Engineer: The target is a DUF3231 family protein from Bacillales, and we start with a 65-residue minibinder.

Target: MNLFEVFKDAIKPFLDGEKPPLNVGEVMNLWFYTTATEQTMRGEQVSYNIVQEPELKEMLRVVIHDVHGPIMEEVTEFMRAEGVPLPSMTPDKTIGDFRELPEGAHLSDEEVANLLSFNIVLGINYACRGMTEAVRPDVAAMFVKFQMRKMTYAVSLREFLMRKGWLKVPPVYKP

Starting binder: SKYSEIISKMSKEELKKLYKEFFLFFNGDSESNRKFFDDFMKNITKKELEILVGLQFFFLERHDQ

Predicted starting complex, target first:
């Protein structure tokens, strides 16, 4: 059995279906995802300027340019094409080196990595919500794309956190 | 689900190939997307792949309703 061909055959009727007008739930999920993604990128840009660990700095470059950047391009283009007003946005952060700041003026590398992880997980969950609440197949497929891209990124981020001893692992439950 | 038994019998290599096919289907098949996938899925375990593949079919079953 070719599971990929089974998958494609099952989803093809949904992808080929008519496109009704966006409903208010779809509009809200698109608007929220755009807002959250844009603001997460601002934090990642600031973090890129501060972190000392070279591997973390590279992971921040990748999430900015290969994950959140492409998501922003696609979702904003879709919203413009559908006539959905974009949220207000703040400017990109200038690249610089701020690693000489006092400890209390910035996050540590461990804190940055964990916030990145929390934000990626939240982005996966919101994309899953966007997918399951979508009536239009093109909206659902877009959110599937976003969660898959973030899940793929998260595999390496989790491995990185484990290697550094930074992963937050709850204790084993022993009543 | 009806797919979970089939998934449990697949090798790690088969699961990674299947998940890559899903990824490229939704994200587009390009050199940059293939590289992104390969770079970031390098250290994935078989159990993680079983979960990721299973989630895609779970979403399919939900939308098939």
């Amino acid at each position: 059995m070719n599971l990929f061909e089974v998958f494609k055959d099952a989803i093809k009727p949904f992808l080929d279906g008519e496109k009704p007008p966006l409903n208010v739930g779809e509009v809200m999920n698109l608007w929220f995802y755009t807002t959250a993604t844009e603001q997460t990128m601002r934090g990642e840009q600031v973090s890129y300027n501060i972190v000392q660990e070279p591997e973390l700095k590279e992971m921040l470059r990748v999430v900015i340019h290969d994950v959140h950047g492409p998501i922003m391009e696609e979702v904003t283009e879709f919203m413009r094409a559908e006539g959905v007003p974009l949220p207000s946005m703040t400017p990109d952060k200038t690249i610089g080196d701020f690693r000489e700041l006092p400890e209390g003026a910035h996050l540590s590398d461990e804190e940055v990595a964990n916030l990145l992880s929390f934000n990626i997980v939240l982005g996966i969950n919101y994309a899953c919500r966007g997918m399951t609440e979508a009536v239009r197949p093109d909206v659902a497929a877009m959110f599937v794309k976003f969660q898959m891209r973030k899940m793929t990124y998260a595999v390496s981020l989790r491995e990185f956190l484990m290697r550094k001893g930074w992963l937050k692992v709850p204790p084993v439950y022993k009543p | 689900s009806k797919y979970s038994e089939i998934i449990s019998k697949m090798s790690k290599e088969e699961l990674k190939k299947l998940y890559k096919e899903f990824f490229l289907f939704f994200n587009g098949d390009s050199e940059s997307n293939r590289k992104f996938f390969d770079d970031f899925m390098k250290n994935i375990t078989k159990k993680e792949l079983e979960i990721l593949v299973g989630l895609q079919f779970f979403f399919l079953e939900r939308h098939d309703q």

Where does the binder sit?

Analyst: On a mostly helical, largely hydrophobic site, including target L3, F4, F7 and M148, with polar groups from R149, T152 and S156. All structures and binding changes here are computed predictions, not laboratory measurements. Each mutant is compared with the reference, the best design so far.

Engineer: What does E21W+F26E+H63V do?

Analyst: It is predicted to diminish binding, so the reference stays. Binder E21 originally touches target F4, binder H63 is peripheral, and binder F26 lies against target F7, V144, K145 and M148. The mutant cannot be placed reliably. Burying a charge at position 26 may be costly, but the swaps aren't separated.

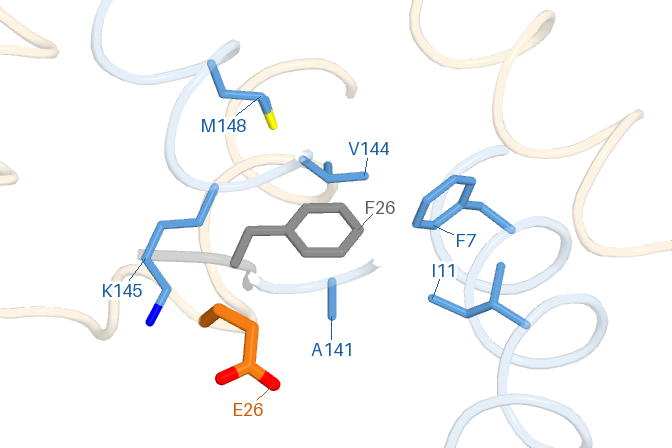
F26E is overlaid on the earlier pose near target F7, V144 and M148, with the old side chain gray, the new one orange and target residues blue. Throughout, dashed lines are the polar contacts of just the one model drawn; a bond that most other predictions lack is treated as absent in the text.

Engineer: How about R62Y?

Analyst: That swap is expected to enhance affinity and joins the reference. In helix 4, both side chains rest against target T132. Binder H63 gains contact with target F14 and A140, while binder F26 loses target F7. The ring may help seat this end of the helix.

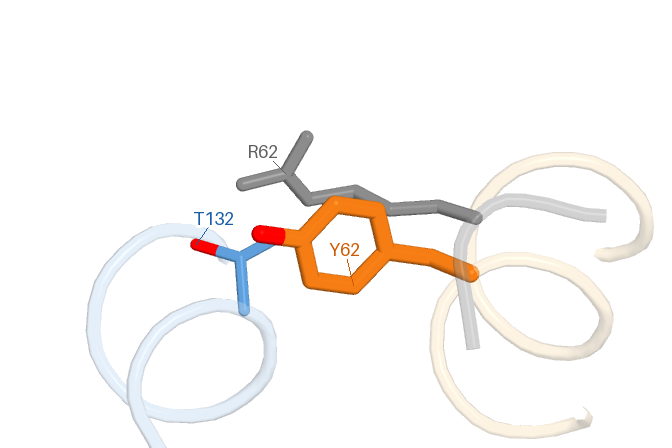
R62Y is shown beside target T132.

Engineer: And E21F+N43H+D64Y?

Analyst: This is expected to be a much weaker binder and is dropped. In the reference, binder E21 meets target F4, while binder N43 and D64 only graze the target. Without a dependable pose for the mutant, the contacts don't explain the decline.

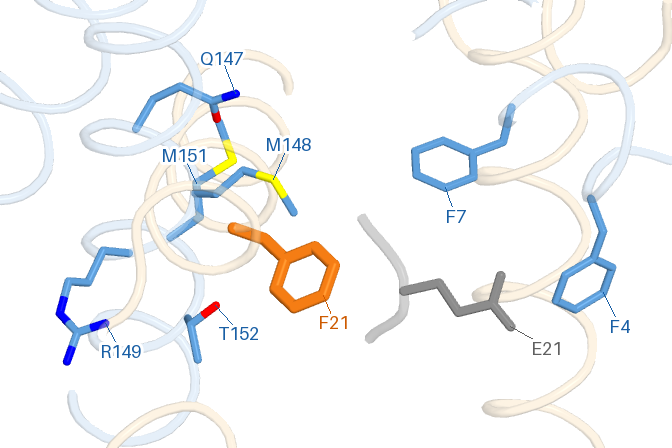
E21F is overlaid on the earlier pose, with target F4, F7 and M148 drawn.

Engineer: What happens with F36W?

Analyst: It is predicted to diminish binding sharply. Binder F36, in helix 3, nestles among target V62, D66, V67, R149, T152 and Y153. Tryptophan may be too bulky for that pocket, though its placement is uncertain.

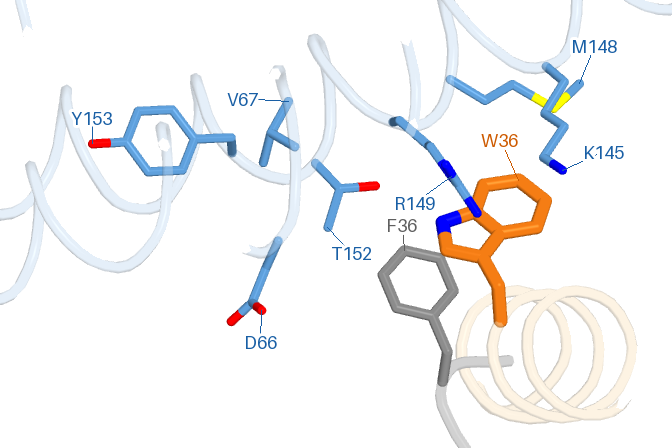
F36W is shown with target D66, V67, R149 and Y153.

Engineer: And F36L, at the same position?

Analyst: Leucine is expected to reduce affinity, so F36 stays. Of that pocket it reaches only target D66, and binder F40 loses its backbone hydrogen bond to target S156. With both larger and smaller side chains faring worse, phenylalanine seems to match the space.

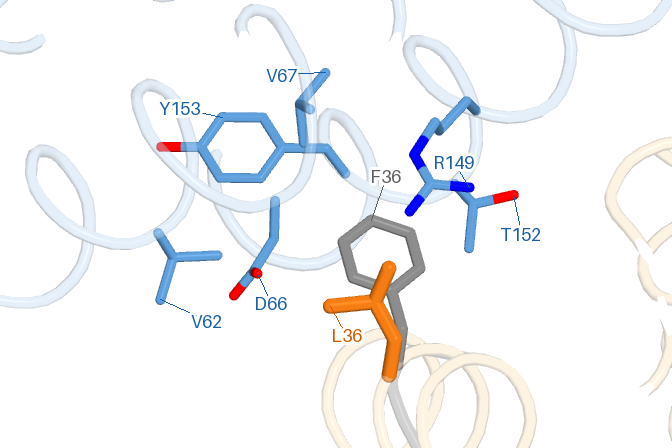
F36L is shown with target V62, D66, V67 and Y153.

Engineer: What about Y3S+F23D?

Analyst: The pair is expected to reduce affinity greatly and isn't kept. Beforehand, binder Y3 in helix 1 covers target M1, L3 and V6, and binder F23 in helix 2 touches target M148. No trustworthy pose emerges afterward. Removing either ring could cost hydrophobic packing.

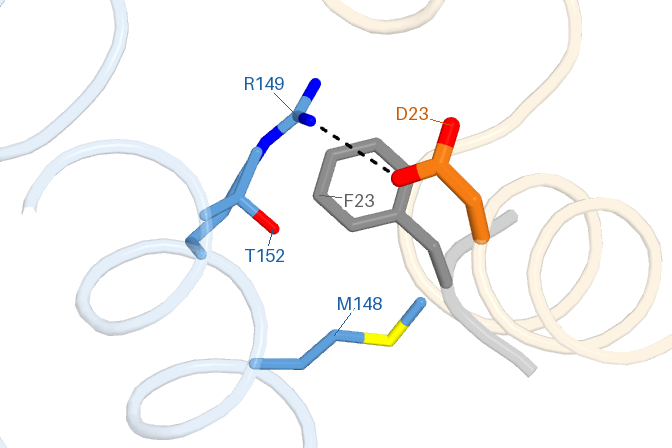
F23D is shown with target M148, R149 and T152.

Engineer: How does F26K fare?

Analyst: It is expected to be a far weaker binder, so F26 remains. This helix 2 ring contacts target F14, A141, V144 and K145 in the reference, while the mutant's pose is unresolved. Both charged replacements occur in losing mutants, suggesting that this patch prefers a nonpolar partner.

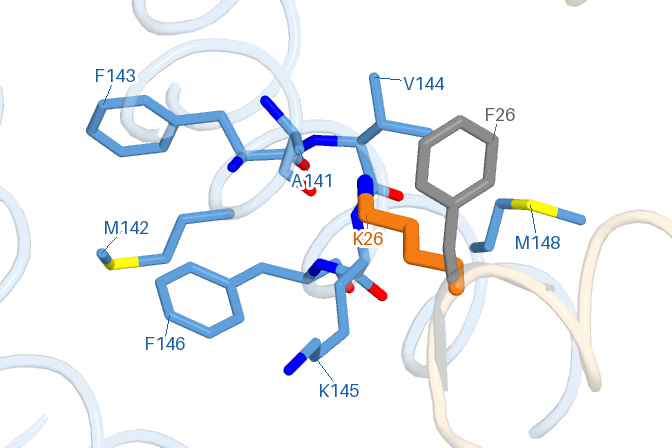
F26K is overlaid on the earlier pose near target A141, V144 and K145.

Engineer: What does F22L+Q56V give?

Analyst: It is predicted to boost binding and becomes the reference. In helix 2, binder L22 touches target F4 and F7, where phenylalanine touched F7 and M148. In helix 4, binder position 56 trades a hydrogen bond to target Q147 for packing against target F7, retaining M148. Binder Y19 also gains a hydrogen bond to target T152. The hydrophobic surfaces may fit together better, though this mutant alone can't divide the credit.

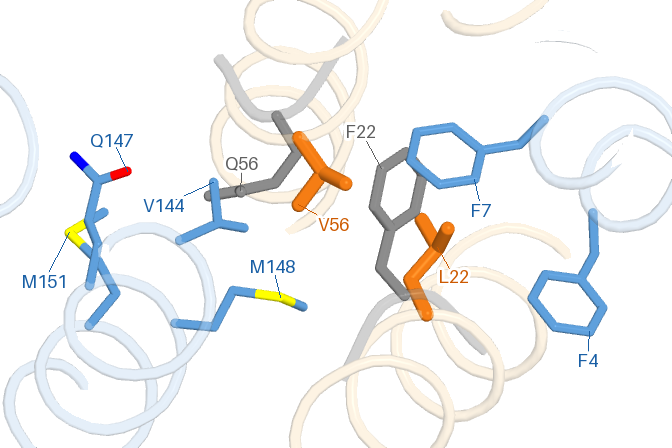
F22L+Q56V is shown with target F4, F7, Q147 and M148.

Engineer: And L22F+I51V?

Analyst: That combination is expected to reduce affinity, leaving the reference as it is. Binder position 22 still touches target F4 and F7, and binder position 51 has no consistent contact either way. However, the bond between binder Y19 and target T152 disappears. Leucine may suit position 22 better, but I51V could also contribute.

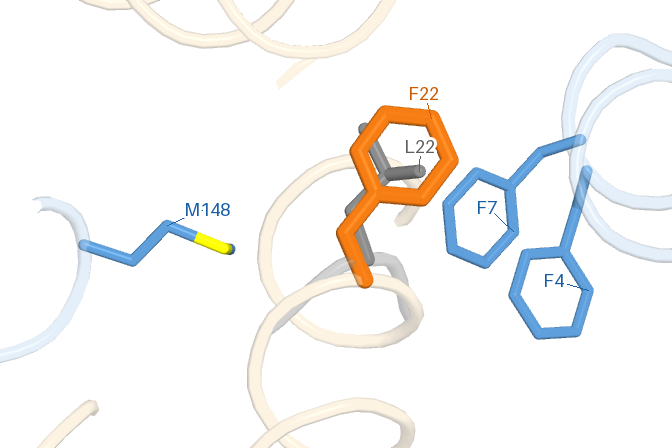
L22F is shown with target F4, F7 and M148.

Engineer: What about E21Q?

Analyst: It is predicted to diminish binding, so E21 stays. Either side chain rests on target F4, while binder F25 loses target K8 and other contacts form. The negative charge may help, but the contacts offer no clear explanation.

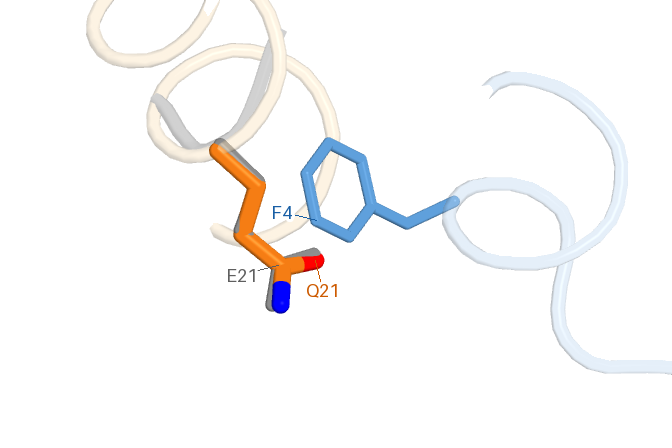
E21Q is shown beside target F4.

Engineer: How does L22F+L60Y compare?

Analyst: It is expected to be a much weaker binder and is set aside. Binder L60, in helix 4, contacts target F7, A10 and I11, and tyrosine loses I11. Binder position 22 keeps its partners, but hydrogen bonds from binder Y19 and Y62 to target T152 and T132, respectively, vanish. The earlier L22F mutant suffered less, so a bulky, more polar ring at 60 probably adds to the cost.

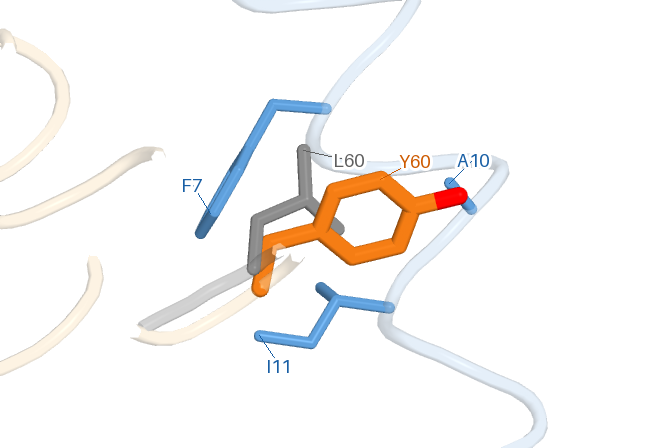
L60Y is shown with target F7, A10 and I11.

Engineer: And I6V+N27R?

Analyst: Those swaps are predicted to diminish binding substantially, and neither is kept. In the reference, binder I6 touches target M1, and binder N27 hydrogen-bonds to target R149. The mutant has no reliable placement. Repulsion between arginines is plausible, though the shorter valine could matter too.

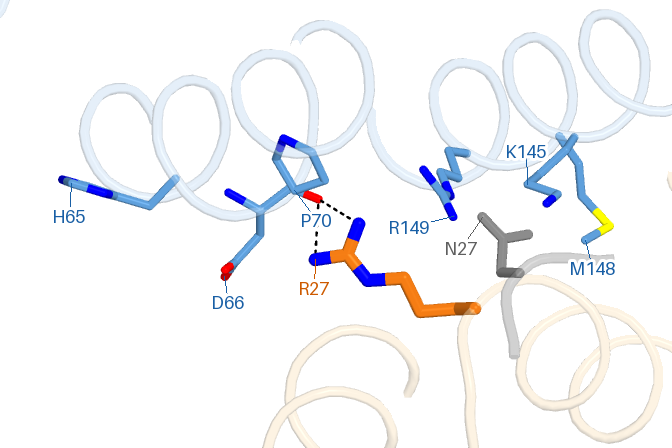
N27R is shown with target D66, K145 and R149.

Engineer: What does F40N do?

Analyst: It is expected to enhance affinity greatly and enters the reference. Binder F40, in helix 3, lay against target V62, T152, Y153 and S156, with a backbone hydrogen bond to S156. Asparagine gives up target V62, keeps the others and hydrogen-bonds to S156 through its side chain. A small amide probably suits these hydroxyl-bearing neighbors better than a nonpolar ring.

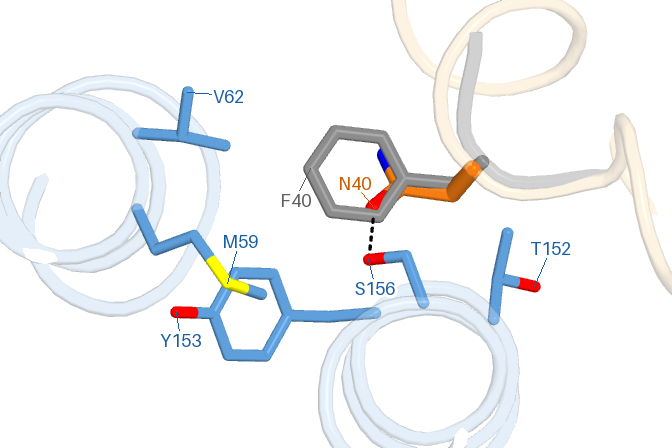
F40N is shown with target V62, T152, Y153 and S156.

Engineer: How about V56F+H63Y?

Analyst: The pair is predicted to diminish binding markedly and is discarded. Binder F56 adds target V144 to valine's contacts, but binder Y63 loses histidine's contact with target F14, and binder F58 leaves target M131 and T132. Either larger ring might displace helix 4.

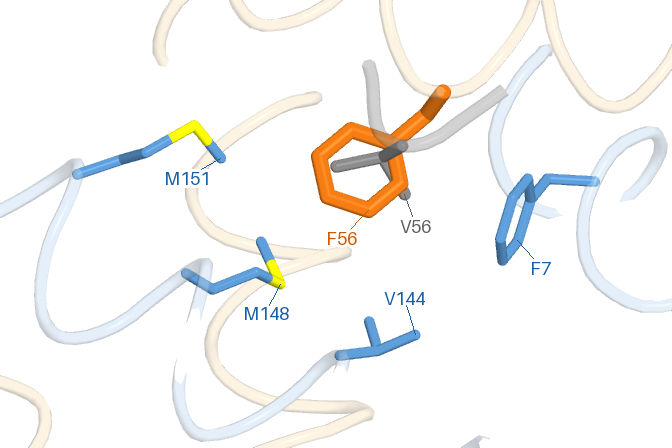
V56F is shown with target F7, V144 and M148.

Engineer: And V56E?

Analyst: This mutant is expected to be a weaker binder, so V56 stays. Glutamate recovers the hydrogen bond to target Q147 but loses target F7, and binder Y19 loses its bonds to target T152 and the M148 backbone. Compact nonpolar packing appears more valuable here than that polar contact.

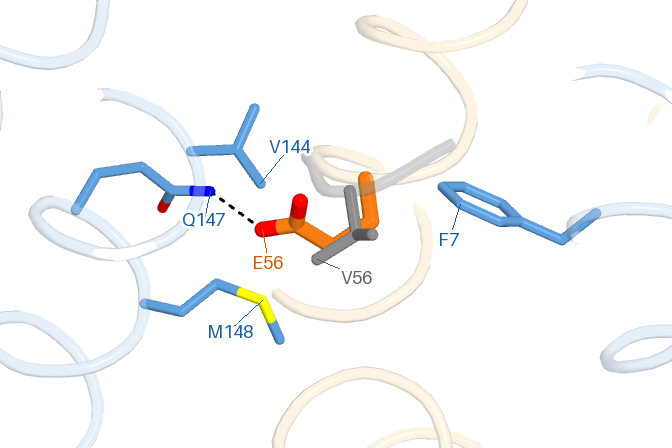
V56E is shown with target F7, Q147 and M148.

Engineer: What about I44V+L52P+D64V?

Analyst: Together they are predicted to boost binding, and all are carried forward. Binder position 44, in a loop, keeps target V155, and binder position 52, in helix 4, keeps target M151. Binder D64 only brushed target A10, whereas valine sits against A10 and F14. Binder E48 also gains target V155. Extra hydrophobic coverage may explain the gain, but no swap is isolated, and proline often strains a helix.

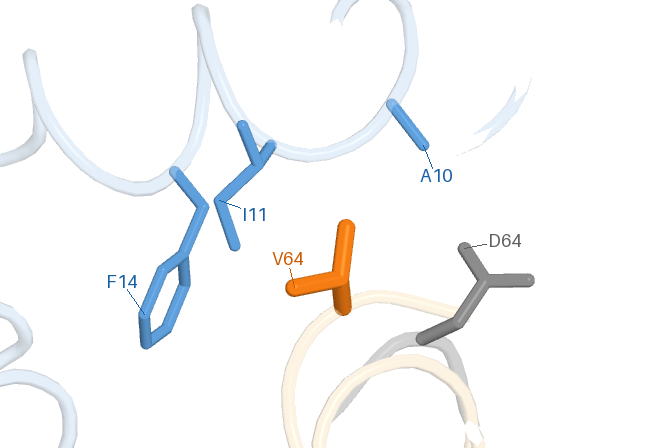
D64V is shown with target A10, I11 and F14.

Engineer: Which design comes out best overall?

Analyst: The one carrying F22L+F40N+I44V+L52P+Q56V+R62Y+D64V, which is expected to be a much stronger binder than the start and has a confidently modelled interface.

Final binder: SKYSEIISKMSKEELKKLYKELFLFFNGDSESNRKFFDDNMKNVTKKELEIPVGLVFFFLEYHVQ

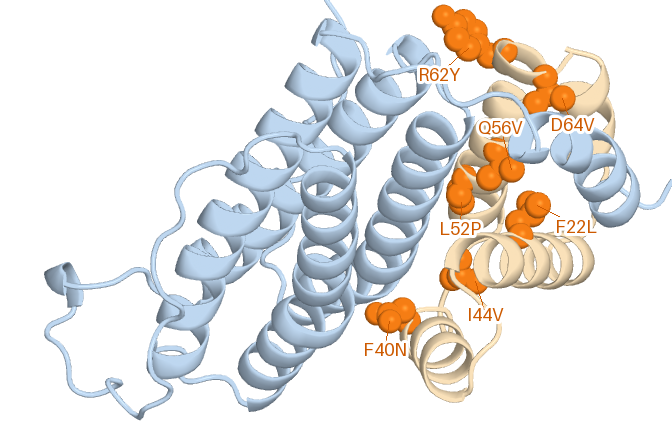
The whole final complex is shown with the target pale blue, the binder pale orange and side chains that differ from the start as orange spheres.

Engineer: So what does this target want from a binder?

Analyst: The predictions favor a closely fitted hydrophobic face. Binder L22, V56 and L60 provide aliphatic packing around target F7, alongside the rings of binder F25, F26 and F57. Binder F36 fills the pocket by target V67 and Y153, while binder F59 and V64 cover target F14.

At the polar spots, they favor neutral hydrogen-bonding groups: binder N40 at target S156, binder Y19 at target T152, binder N27 and N33 at target R149, and binder Y62 at the backbone of target T132. Several of these roles rest on modelled contacts rather than isolated swaps. Glutamate is also preferred to glutamine at binder position 21.

On the binder, the predictions argue against charge at 26 or 56 and against enlarging or shrinking F36. Less certainly, because the swaps came in combination, they also disfavor bulky rings at 22, 56 or 60, arginine at 27, and removing the aromatics at 3 and 23.